# Point mutations in a minibinder against a bacterial YbjN domain protein

A tryptophan on a β-strand marks the binding site of the target, a bacterial YbjN domain-containing protein. The rest of the site comprises a loop and a helix that mixes polar and aliphatic side chains.

Target sequence: MSDALGRTVESIQKAITQVVLERGWALTQLPGKLIWSLALRGERTYACYIQIEPEEGRTVFYGVVPGTVPEPARTDAAVAITAINYGLAVGKFELDLTDGELRFSNGIDVTGTVLDPVVYARLVDHVISMLDAYVPTLSSRLALEG

Starting 66-residue minibinder: MSDEELEEKSREILLEILKILLSMRDNGEITEEIYDKAFDMIYEILMAEDPEEAYNKAVEMFNFLQ

All structures are modeled, and their implications for binding are estimates that no experiment has tested.

## 1. F39Y

F39, on binder helix 2, rests against target K14 and T17. Owing to F39Y, the complex is predicted to weaken. Tyrosine keeps both contacts and adds a hydrogen bond to the K14 backbone, which may not repay the cost of removing water from its hydroxyl.

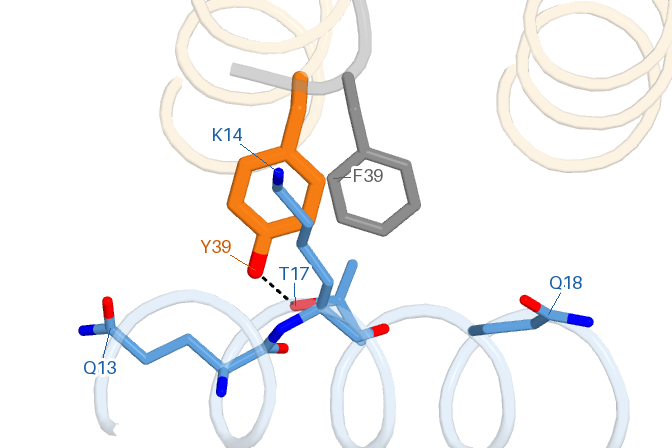
F39Y beside target Q13, K14, T17 and Q18, with the old side chain gray, the new one orange and target residues blue. In every panel, a dashed line is a polar contact in that particular model; a bond that most other predictions lack is treated as absent in the text.

## 2. L18Y

L18, on binder helix 1, lies against target Q18. With L18Y, predicted affinity is diminished versus the parent. The mutant cannot be placed reliably, perhaps because a rigid ring fits this space less well than leucine.

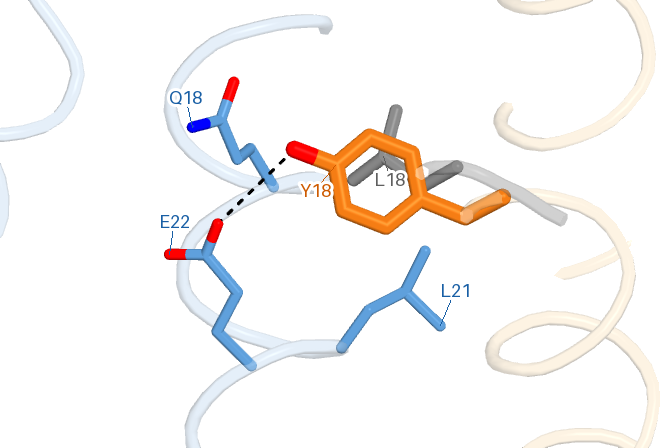
L18Y near target Q18, L21 and E22.

## 3. L46V

L46, on binder helix 2, grazes target T17, V20 and L21. L46V is a large loss for predicted binding. No dependable arrangement emerges; valine is shorter and less suited to helices, so it may fail to reach this largely nonpolar patch.

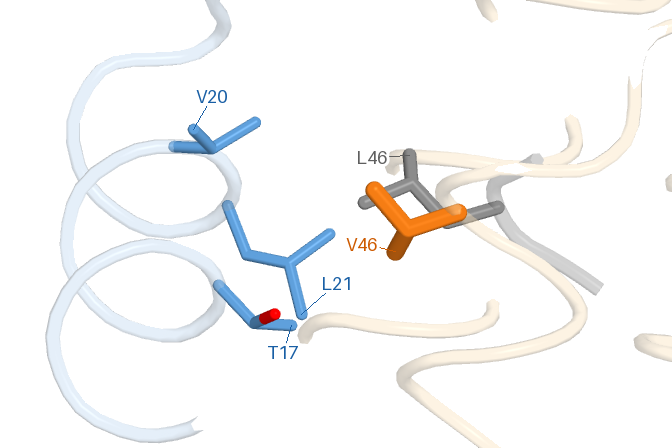
L46V with target T17, V20 and L21.

## 4. Y43P

Y43, on binder helix 2, makes light contact with target Q13, T17 and W36. Owing to Y43P, the modeled complex weakens sharply. Its geometry becomes uncertain. Proline removes the ring and lacks the backbone amide hydrogen, so it probably also distorts the helix.

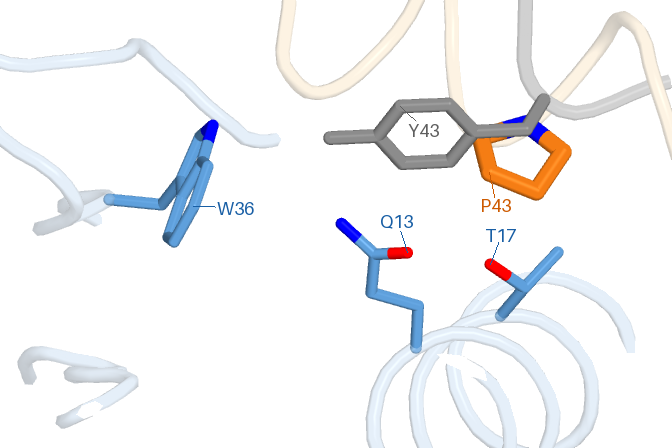
Y43P beside target Q13, T17 and W36.

## 5. R11V

R11, on binder helix 1, leans on A26 in the target loop. R11V leaves predicted affinity far below that of the parent. The binder has no well-defined placement, suggesting that valine cannot replace the long reach of arginine.

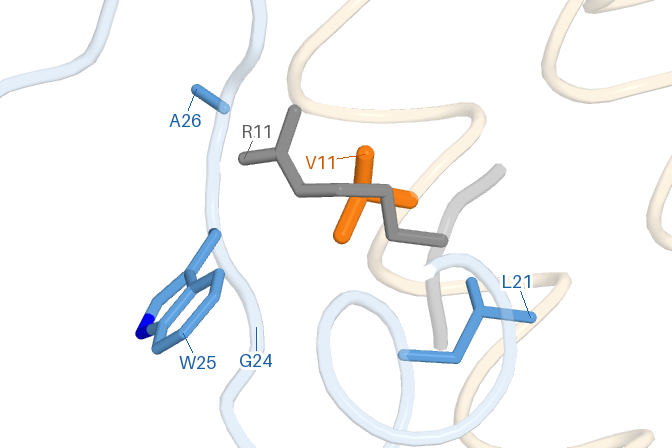
R11V near target L21, G24, W25 and A26.

## 6. L18F

This mutation puts phenylalanine in place of the binder leucine that meets target Q18. L18F is a predicted loss for binding. The ring still touches Q18, so the contacts do not explain the decline. Taken with L18Y, it suggests a preference for the size and shape of leucine.

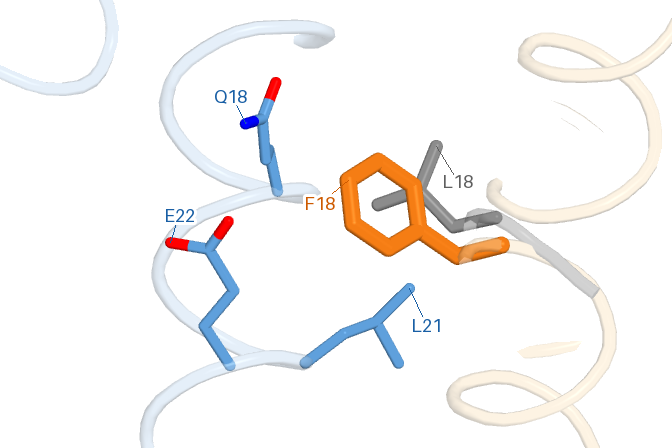
L18F with target Q18, L21 and E22.

## 7. D36Q

D36, on binder helix 2, forms a salt bridge with target K14. Owing to D36Q, the complex is expected to weaken greatly. The model settles on no clear binding mode, plausibly because a neutral amide cannot supply the same attraction to lysine.

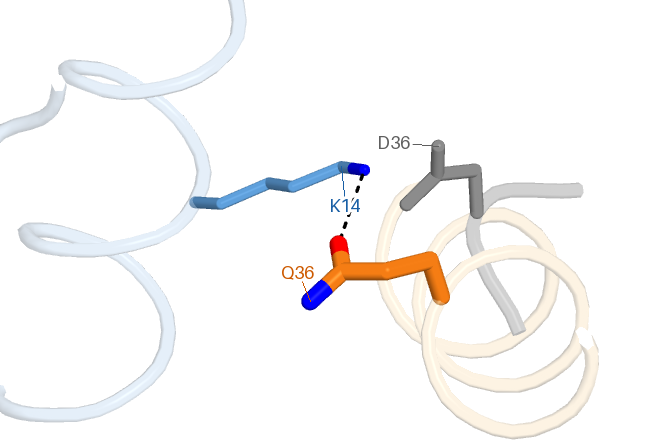
D36Q beside target K14.

## 8. Y43L

Leucine replaces binder Y43, which brushes target Q13, T17 and W36. Computed affinity for Y43L is greatly diminished versus the parent. The mutant's position on the target is unresolved. Since leucine suits helices, the result points to a role for the tyrosine side chain itself.

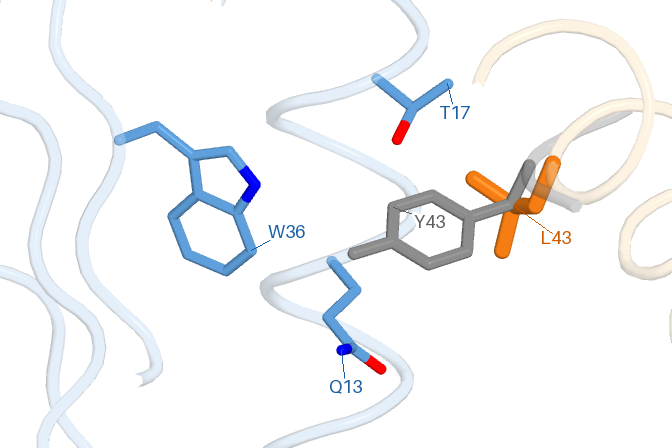
Y43L near target Q13, T17 and W36.

## 9. L22Y

L22, on binder helix 1, only just reaches target Q18. L22Y is a large predicted loss for binding. No trustworthy contacts can be assigned, though the bulky ring may be hard to accommodate against the target helix.

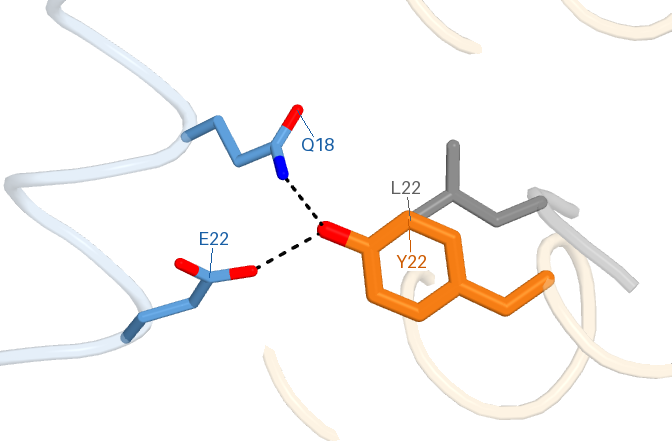
L22Y with target Q18 and E22.

## 10. L22Q

The same binder leucine, in marginal contact with target Q18, becomes glutamine. Owing to L22Q, the complex is predicted to strengthen greatly, and this mutant becomes the parent. Binder Q22 forms a hydrogen bond to target Q18, while binder R11 gains contact with target L21. A flexible amide probably matches this polar neighbor better than leucine or a large, rigid tyrosine does.

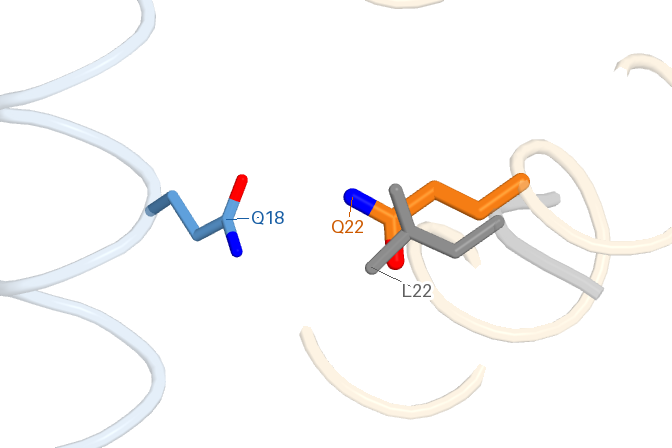
L22Q beside target Q18.

## 11. F39M

Methionine replaces binder F39, which sits against target K14 and T17. With F39M, predicted affinity improves over the parent, and the mutation is carried forward alongside L22Q.

M39 keeps both contacts while its surroundings shift. Binder D40 gains a salt bridge with target K14, binder L18 meets target L21, and binder Y43 settles against target Q13. Binder D36 also loses its unfavorable proximity to the similarly charged target E10. In exchange, binder R11 loses contact with target W25, and the hydrogen bond from binder Q22 to target Q18 disappears. Flexible methionine may let the helices seat better than either aromatic residue allows.

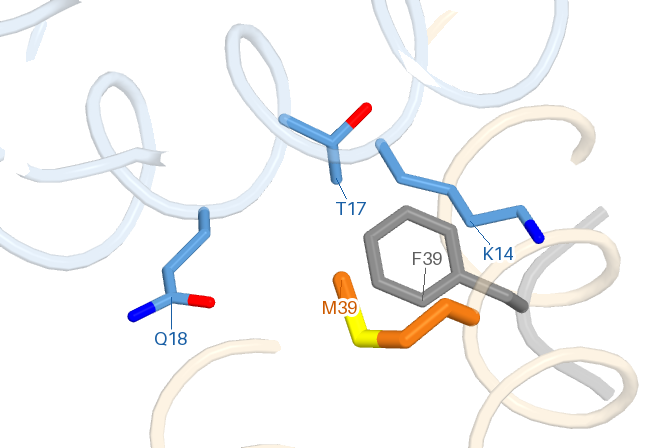
F39M near target K14, T17 and Q18.

## 12. Y43N

In the new parent, binder Y43 both rests on target Q13 and hydrogen-bonds to it. Y43N is a large loss for modeled binding. Asparagine makes both kinds of contact with target T17 instead, and binder D36 gains a backbone hydrogen bond with target K14. These apparently cannot make up for the ring and its reach to Q13.

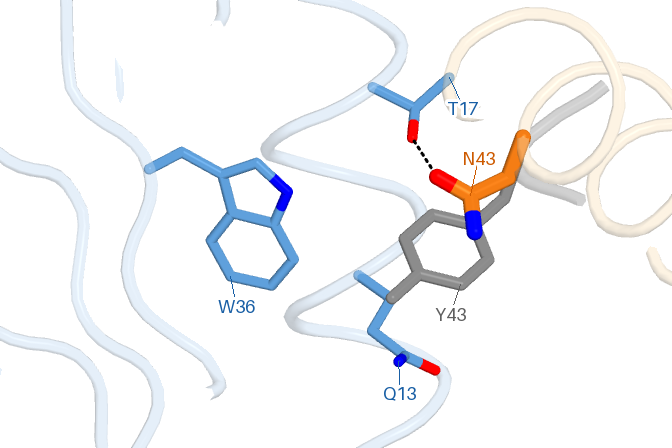
Y43N with target Q13, T17 and W36.

## 13. E33D

E33, on binder helix 2, has no persistent contact with the target. With E33D, the complex is predicted to hold about as well as before, and the parent is kept. Aspartate also makes no lasting contact, so shortening the side chain while preserving its charge probably matters little.

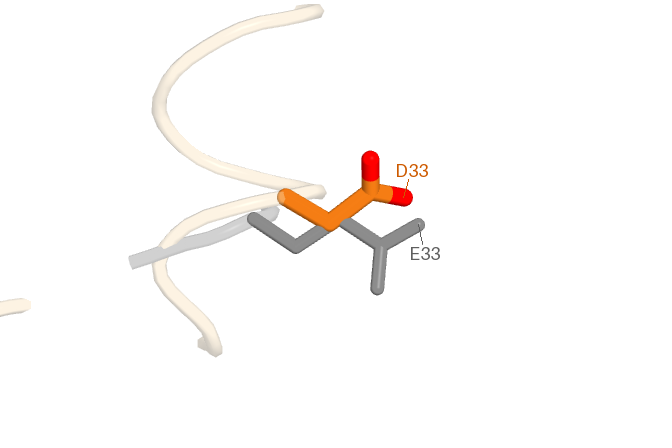
E33D, with no target residue close enough to draw.

## 14. E49K

E49 lies in a binder loop and does not consistently touch the target. Predicted affinity is roughly retained with E49K, which is not carried forward. Lysine finds no steady partner either, suggesting that the position is too remote for charge reversal to register.

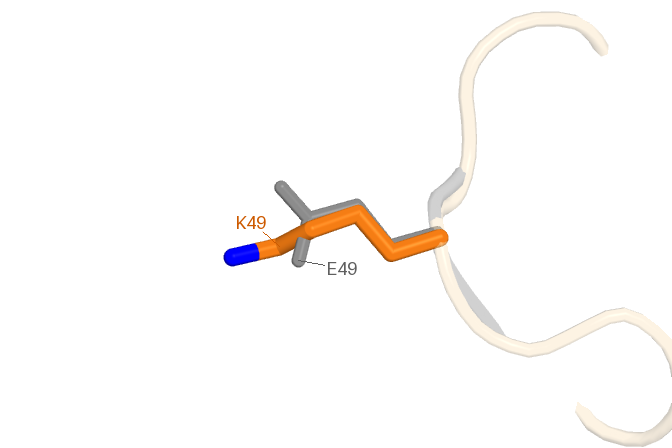
E49K, with no target residue in drawing range.

## 15. L14E

L14, on binder helix 1, makes a hydrophobic contact with target L21. L14E is a large loss for predicted binding. Glutamate still touches L21, but binder R11 loses its contact with target A26. Holding a charge against a nonpolar side chain is likely costly and may shift the helix.

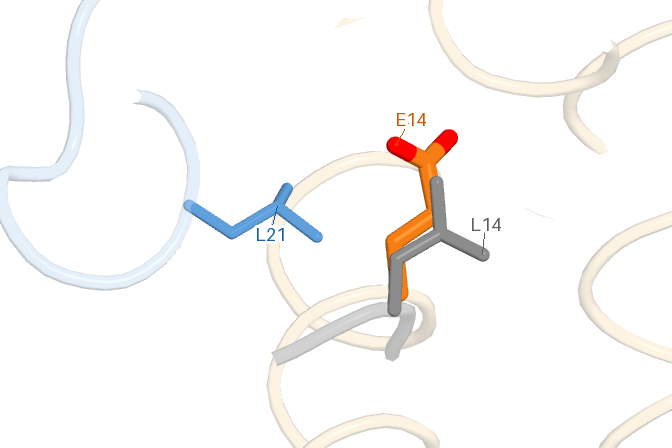
L14E beside target L21.

## 16. Y43L

Leucine again replaces binder Y43, now in a parent where the tyrosine lies against target Q13 and hydrogen-bonds to it. Owing to Y43L, the modeled complex weakens severely. As before, the mutant has no reliable placement, consistent with a need for tyrosine's length, ring or hydroxyl.

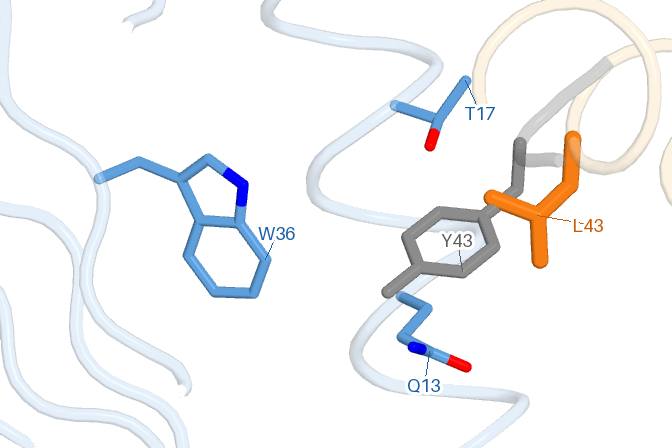
Y43L with target Q13, T17 and W36.

## The best design and what the target favors

The best design carries L22Q and F39M. Its interface is modeled with confidence, and its predicted binding is far better than that of the starting design.

Final sequence: MSDEELEEKSREILLEILKILQSMRDNGEITEEIYDKAMDMIYEILMAEDPEEAYNKAVEMFNFLQ

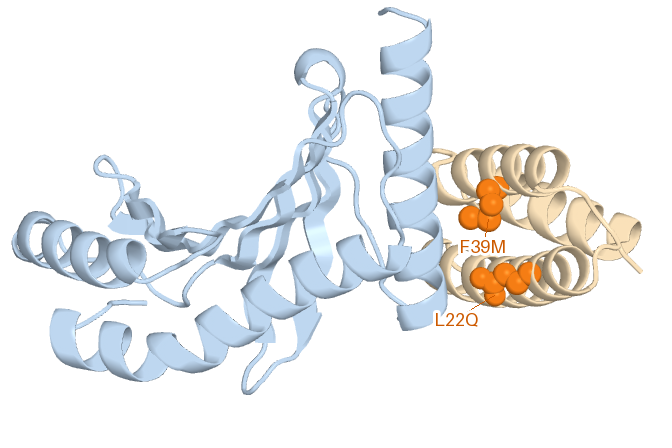
The final complex, with the target pale blue, the binder pale orange and the side chains changed by L22Q and F39M as orange spheres.

On binder helix 1, the predictions favor leucines at 14 and 18 around target L21, with the long R11 reaching target A26. At binder position 22 they favor glutamine over leucine or tyrosine, although its hydrogen bond does not persist in the final model and may not be the whole explanation.

On binder helix 2, they favor flexible methionine at 39 against target K14 and T17, tyrosine at 43 against target Q13, and leucine at 46 over target T17 and V20. Acidic side chains near target K14 also appear useful: binder D36 pairs with it at the start, and binder D40 does so in the final design. Binder L15, I42 and M47 add nonpolar packing, the last against target W36, but no mutant tests them.

The predictions argue against aromatic rings at binder positions 18, 22 and 39, a negative charge at 14, neutralizing D36, and shorter side chains at 11, 43 and 46. Even lightly touching residues such as binder Y43 and L46 can be costly to replace, whereas the mutations outside the interface leave predicted binding about the same.